Designing a nanobody against a DUF2283 protein

How can a binder grip a surface that is both oily and charged? The site on this DUF2283 domain-containing protein, from a marine sediment metagenome, is mostly beta strand, with tyrosines and aliphatic side chains lying among acidic groups. Covering the nonpolar parts releases water favorably, but burying a carboxylate is costly unless it finds a partner.

Target sequence: MIKHVEYDRKANAIYIYFSDKAVAHTKKLDDMRYIDYDSEDAIVGVELLRVNDAVITDNLPNRAEIERALANKGIRAYA

Starting nanobody: EVQLVESGGGLVQAGGSLRLSCVASGITDDNFYAAWYRQPPGNERDWVATIMNAPIIYADSVKGRFTVSRDNAKNTLYLQMNSLEPEDTATYYCWDLFHDIWGQGTLVTVSS

All structures here are models, and every effect on binding is a computed estimate that no experiment has checked. Numbering runs sequentially along each chain, without an antibody scheme. Target residues are marked as such, and all others belong to the binder. Each candidate is built from, and compared with, the best design so far, called the reference.

What does P55I+I57Q+W95H do to the starting design? It scores far below it. Originally, Pro55 and Ile57 in CDR2 rest against target Tyr34 and Leu49, while Trp95 in CDR3 meets target Asp8. The candidate cannot be placed reliably on the target, so the responsible edit is unknown.

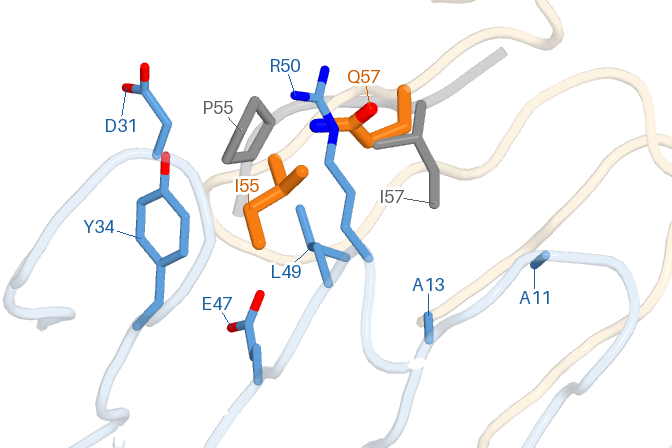
P55I and I57Q near target Tyr34 and Leu49, with old side chains gray, new ones orange and target residues blue. Only one of the repeated predictions is pictured each time, with dashes for its possible hydrogen bonds; the discussion ignores those that don't recur across predictions.

How does N31R+I57D+W95H fare? Predicted affinity decreases. Arg31 in CDR1 reaches target Tyr15, Tyr17 and nearby backbone. Asp57 trades contact with target Leu49 for a salt bridge to target Arg50, and His95 hydrogen-bonds to target Asp8. Meanwhile Met52 leaves target Tyr15. The new polar bonds may not repay the lost nonpolar contact.

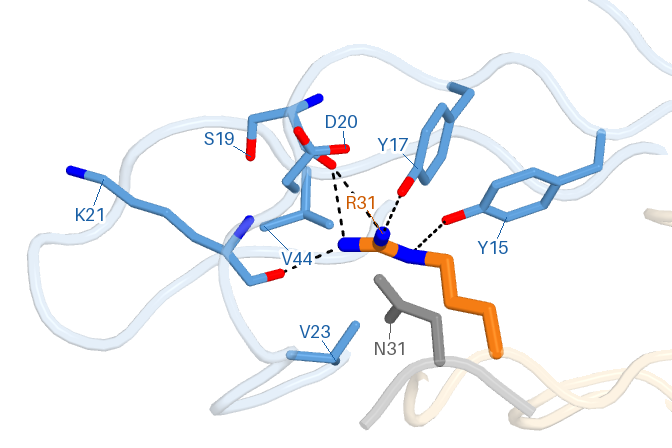
N31R near target Tyr15, Tyr17, Ser19 and Lys21.

What follows from Y33W+N53I+A54G? Predicted affinity decreases sharply, and no dependable complex emerges. In the reference, Tyr33 lies against target Tyr15, Asn53 hydrogen-bonds to target Asp36, and the backbones of Asn53 and Ala54 bond to target Glu47. A larger ring or a more flexible loop could disturb this arrangement.

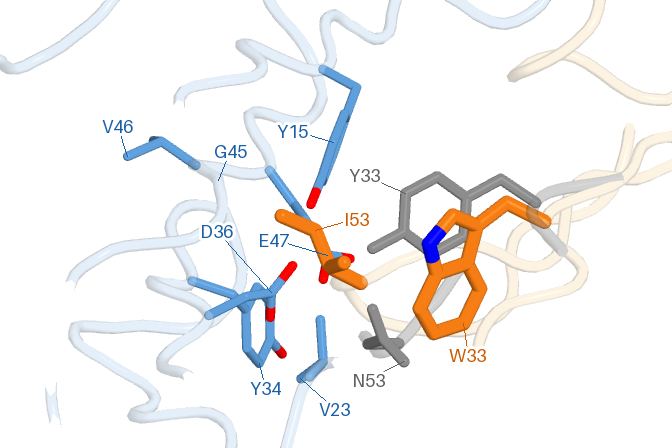
N53I and Y33W, laid onto the earlier pose, near target Tyr15, Asp36 and Glu47.

What about L97H+F98W in CDR3? This pair is predicted to bind much more weakly. Leu97 only grazes the target, and Phe98 leans on target Tyr17. With both replaced, the binding geometry is uncertain, leaving no contacts to explain the loss.

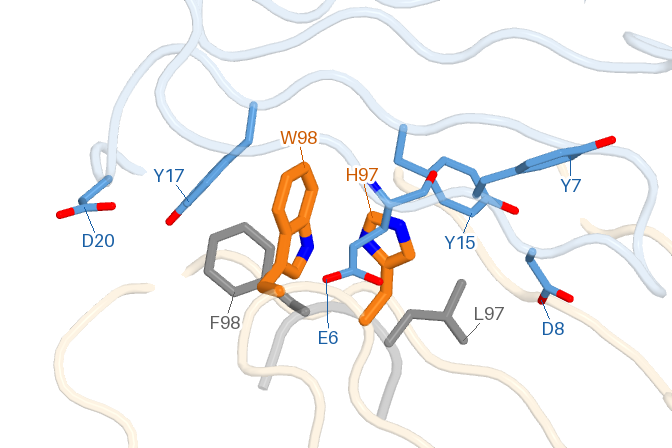
L97H and F98W near target Glu6, Asp8 and Tyr17.

Where does N53H+W95K+F98I land? It scores far below the reference, without a trustworthy pose. It removes the amide that bonds to target Asp36 and the rings that meet target Asp8 and Tyr17. Lysine could in principle pair with an acid, but nothing shows it doing so here.

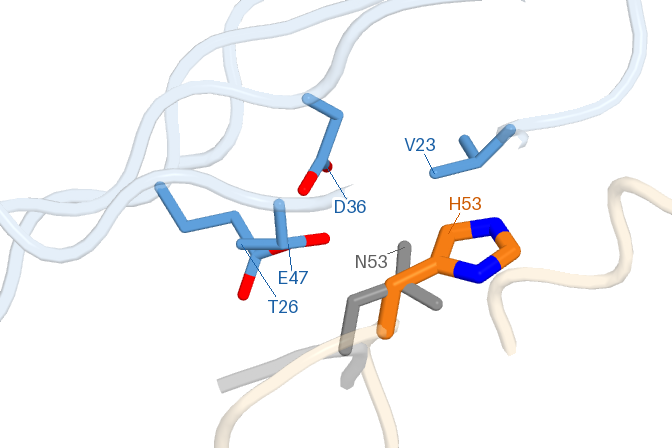
N53H near target Val23, Thr26, Asp36 and Glu47.

What happens with Y33M+L97N+F98W? Predicted affinity increases, and this becomes the reference. Where Tyr33 met target Tyr15, flexible Met33 lies along target Glu6, Asp8, Ala13 and Ile14, with a backbone hydrogen bond to that glutamate. Asn97 bonds to the backbone of target Tyr7. Trp98 keeps target Tyr17, adds target His4 and Glu6, and also bonds to the glutamate through its backbone.

Thr50 gains a hydrogen bond to target Asp8, while framework Arg45 and Asp46 release target Lys10. Closer engagement of the strand around target Glu6 may explain the gain, though no single edit can claim it. F98W, part of an earlier loss, is evidently acceptable in this company.

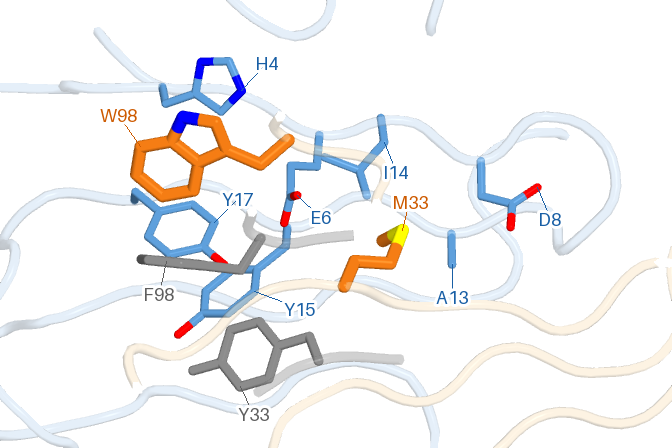
Y33M and F98W near target His4, Glu6, Ala13 and Tyr17.

What does T50M do alone? It is predicted to be very harmful, leaving the complex poorly defined. Thr50 in CDR2 hydrogen-bonds to target Asp8 and sits against target Ala11. Methionine cannot donate that bond and is probably too long for the space.

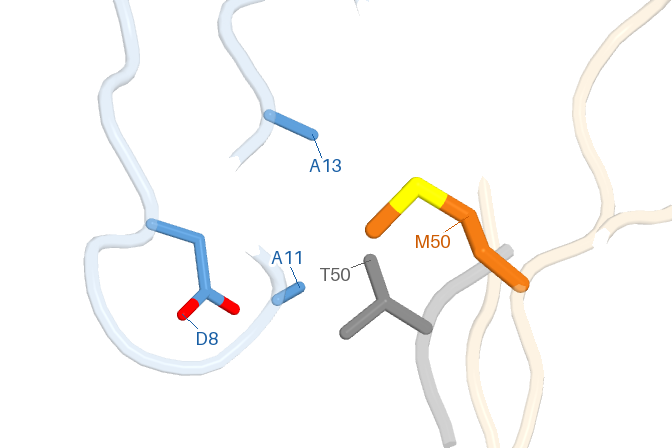
T50M near target Asp8, Ala11 and Ala13.

How does D30W+N31D in CDR1 compare? It is predicted to bind more weakly. Asp30 sits near the like charge of target Asp20, but Trp30 finds no stable partner in its place. Asp31, like the asparagine before it, only brushes target Tyr17. These contacts do not clearly explain the decline.

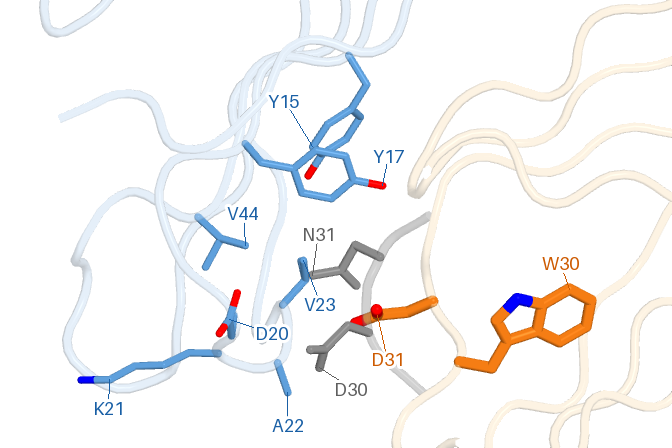
N31D and D30W near target Tyr17, Asp20 and Ala22.

And D30H+T50N+P55D? It scores far below the reference. His30 touches target Asp20, and Asn50 preserves threonine's contacts. Asp55 keeps target Tyr34 and Leu49 and adds a backbone bond to target Glu47, but brings a negative charge close to that same acid. Repulsion is a plausible cause, and framework Tyr37 also loses its contact with target Lys10.

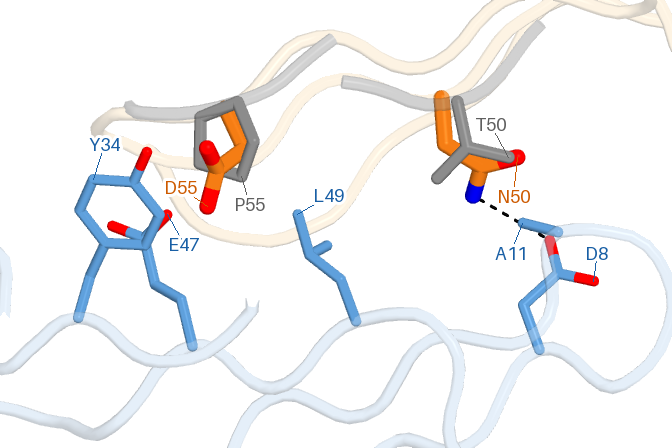
P55D and T50N near target Asp8, Tyr34, Glu47 and Leu49.

What comes of N53K+N97Y+W98I? Predicted affinity decreases greatly, with no reliable placement of the binder. The edits remove the side chains that bond to target Asp36 and the backbone of target Tyr7, plus the ring covering target His4 and Tyr17. Any of these changes could matter.

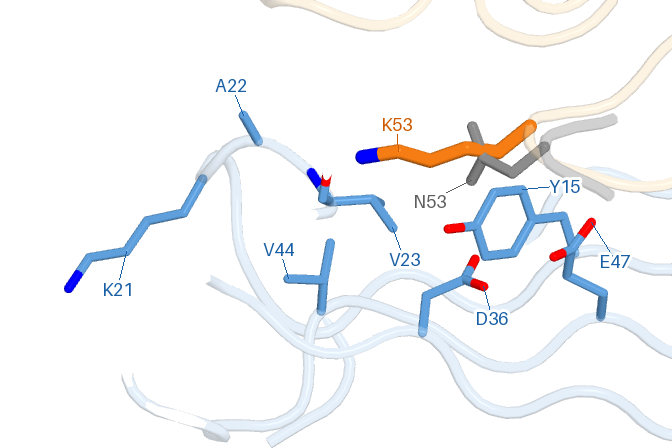
N53K, laid onto the earlier pose, near target Val23, Asp36 and Glu47.

What is the effect of A35I, at the end of CDR1? It is predicted to be very harmful. Ala35 makes only glancing contact with target Asp8, yet the isoleucine version has no convincing pose. A bulky branched side chain may crowd the interface or the nanobody's own interior.

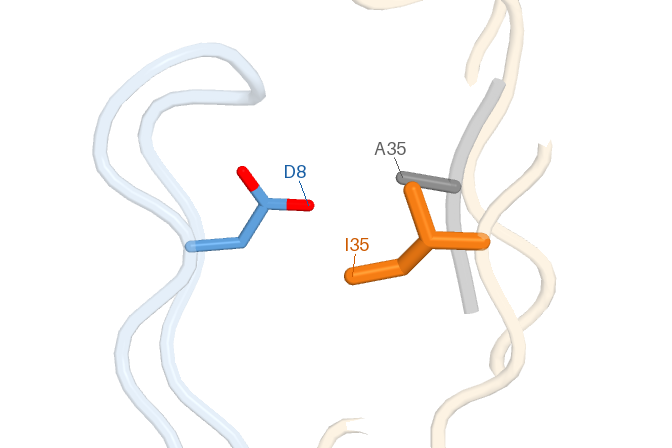
A35I near target Asp8.

Where does N97L+W98R stand? It scores about level with the reference, which stays. Leu97 loses the bond to the backbone of target Tyr7. Arg98 gives up target His4 and Glu6 but retains target Tyr17 and forms a salt bridge with target Asp20. Met33 shifts toward that tyrosine too. Gains and losses appear to cancel.

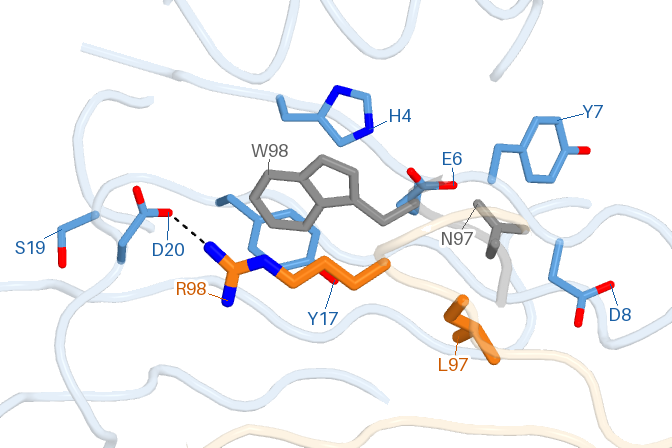
W98R and N97L near target Glu6, Tyr17 and Asp20.

What does F32H change? The candidate is predicted to bind more tightly and becomes the reference. Phe32 in CDR1 already bonds to target Tyr17 through its backbone. His32 keeps that bond and also settles against the tyrosine. Its smaller, more polar ring may fit this spot better, and here the gain belongs to a single edit.

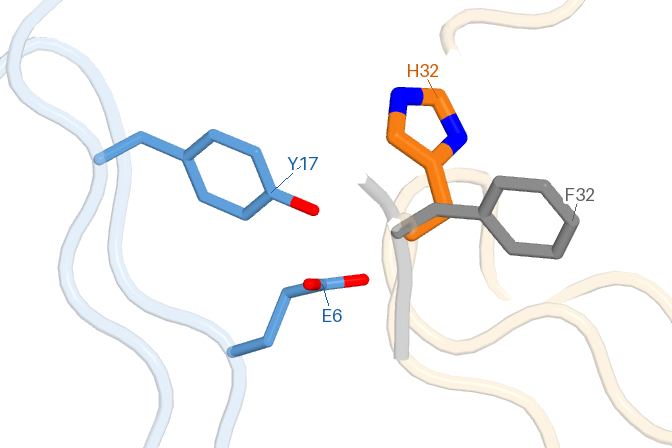
F32H near target Glu6 and Tyr17.

How does M52L in CDR2 fare? Predicted affinity decreases steeply. Met52 spans target Ala13, Tyr15, Glu47 and Leu49, whereas Leu52 retains only the glutamate. Neighboring Asn53 also loses a hydrogen bond to that acid. Leucine is similarly oily, but its shorter, branched shape seems unable to cover the same ground.

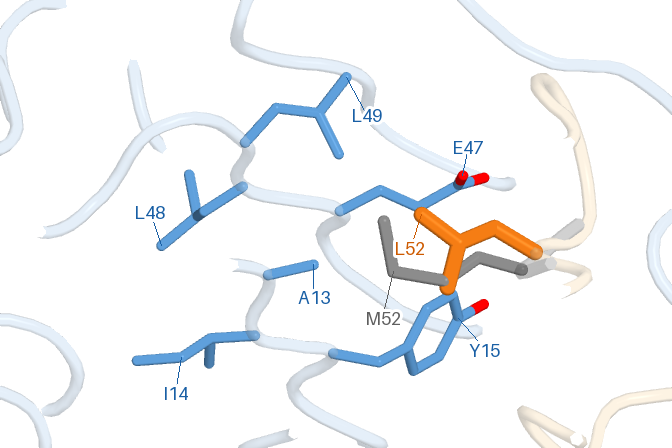
M52L near target Ala13, Tyr15, Glu47 and Leu49.

What about M33V+P55W+W95F? It scores far below the reference and yields no credible complex. Valine shortens the side chain lying along target Ala13 and Ile14, tryptophan replaces the rigid proline beside target Tyr34, and phenylalanine shrinks the ring at target Asp8. Their effects cannot be separated.

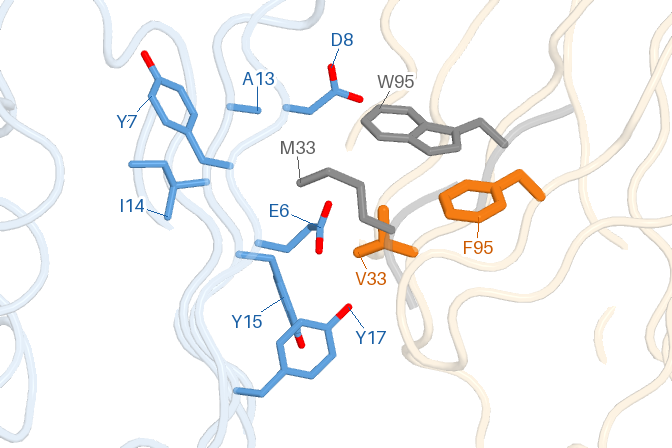
M33V and W95F near target Asp8, Ala13 and Ile14.

What results from H32R+M52L+N53A? It is predicted to bind more weakly. Arg32 preserves histidine's contacts with target Tyr17. Leu52 reaches target Tyr15 and Glu47 but misses target Ala13 and Leu49, and Ala53 gives up hydrogen bonds to target Thr26, Asp36 and Glu47. Thinner CDR2 contact may be responsible, although the drop is smaller than with M52L alone.

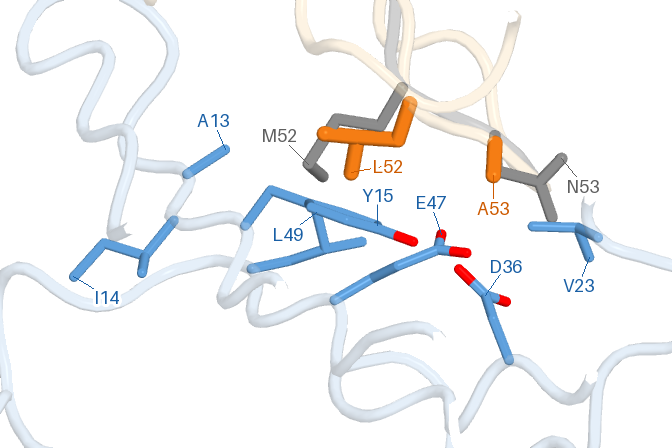
M52L and N53A near target Tyr15, Asp36, Glu47 and Leu49.

How does T50V+I57T+N97R compare? It scores far below the reference, and its pose is unresolved. Valine resembles Thr50 in shape but lacks the hydroxyl for target Asp8. Thr57 offers target Leu49 less hydrocarbon, and Arg97 replaces the amide bonded to the backbone of target Tyr7. The loss fits a need for a hydrogen-bond donor at position 50 without proving it.

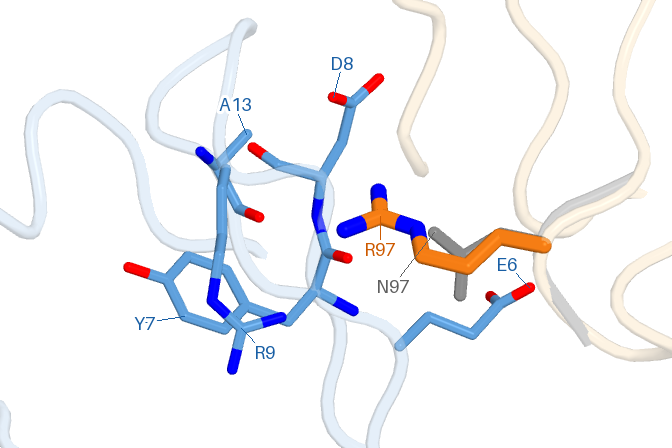
N97R, laid onto the earlier pose, near target Glu6, Tyr7 and Asp8.

What does M52Q do? It is predicted to be very harmful. Of methionine's partners, Gln52 keeps only target Tyr15, and Asn53 again loses a hydrogen bond to target Glu47. Glutamine has comparable length but a polar tip. Taken with leucine, this suggests that the position needs both reach and nonpolar character.

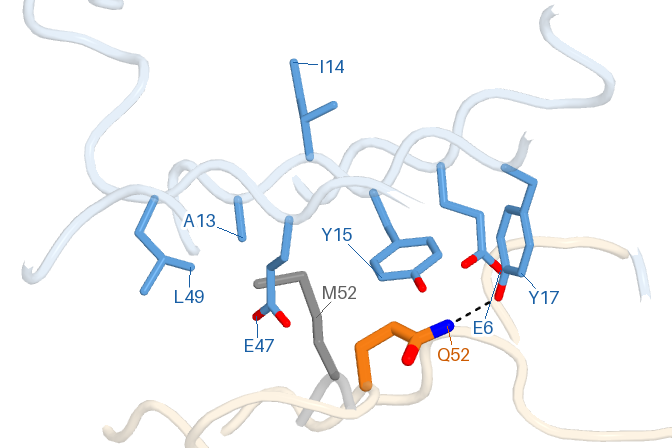
M52Q near target Ala13, Tyr15, Glu47 and Leu49.

What happens with N31R+N53V? Predicted affinity increases, making this the reference. Arg31 loses the backbone bond Asn31 made to target Tyr17 and hardly engages the target. Val53 gives up asparagine's side-chain hydrogen bonds, but keeps the backbone bond to target Glu47 and nestles among target Tyr15, Val23, Asp36 and Glu47.

His32 gains target Tyr15 and Val23, while Met33 loses its backbone bond to target Glu6. Better nonpolar packing may outweigh the lost bonds, though neither edit is tested alone. Since isoleucine and alanine at position 53 both appear in losing combinations, hydrophobicity alone is no guarantee.

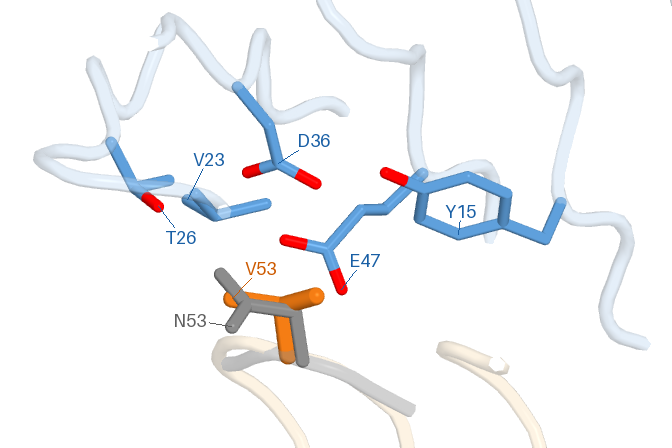
N53V near target Tyr15, Val23, Asp36 and Glu47.

This candidate is the overall best, carrying N31R+F32H+Y33M+N53V+L97N+F98W. It scores far above the starting design, and its interface is predicted with confidence.

Final nanobody: EVQLVESGGGLVQAGGSLRLSCVASGITDDRHMAAWYRQPPGNERDWVATIMVAPIIYADSVKGRFTVSRDNAKNTLYLQMNSLEPEDTATYYCWDNWHDIWGQGTLVTVSS

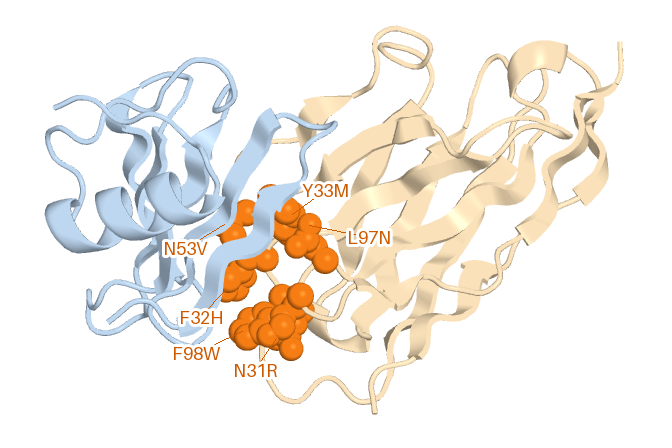
The final complex, with the target pale blue, the binder pale orange and side chains that differ from the start as orange spheres.

So what does this target want? The predictions favor close packing around target Tyr15 and Tyr17, held in register by backbone hydrogen bonds. Single edits give the clearest guidance: histidine over phenylalanine at position 32, a small residue at 35, threonine over methionine at 50 beside target Asp8, and long, nonpolar methionine at 52.

Combined edits support flexible Met33 along the target's strands, compact Val53 beside target Val23, and Asn97 with Trp98 near target Glu6, although leucine with arginine scores similarly there. The best design also retains Ala54, Pro55 and Ile57 over target Tyr34 and Leu49, with framework Tyr37 and Trp47, and CDR3's Trp95, around target Asp8, Lys10 and Ala11.

The predictions argue against added bulk at 35 or 50, leucine or glutamine at 52 and, less firmly, an acid near target Glu47. Extra hydrogen bonds and salt bridges do not by themselves ensure a gain. On this surface, the models favor side chains that fit snugly and preserve their neighbors' contacts.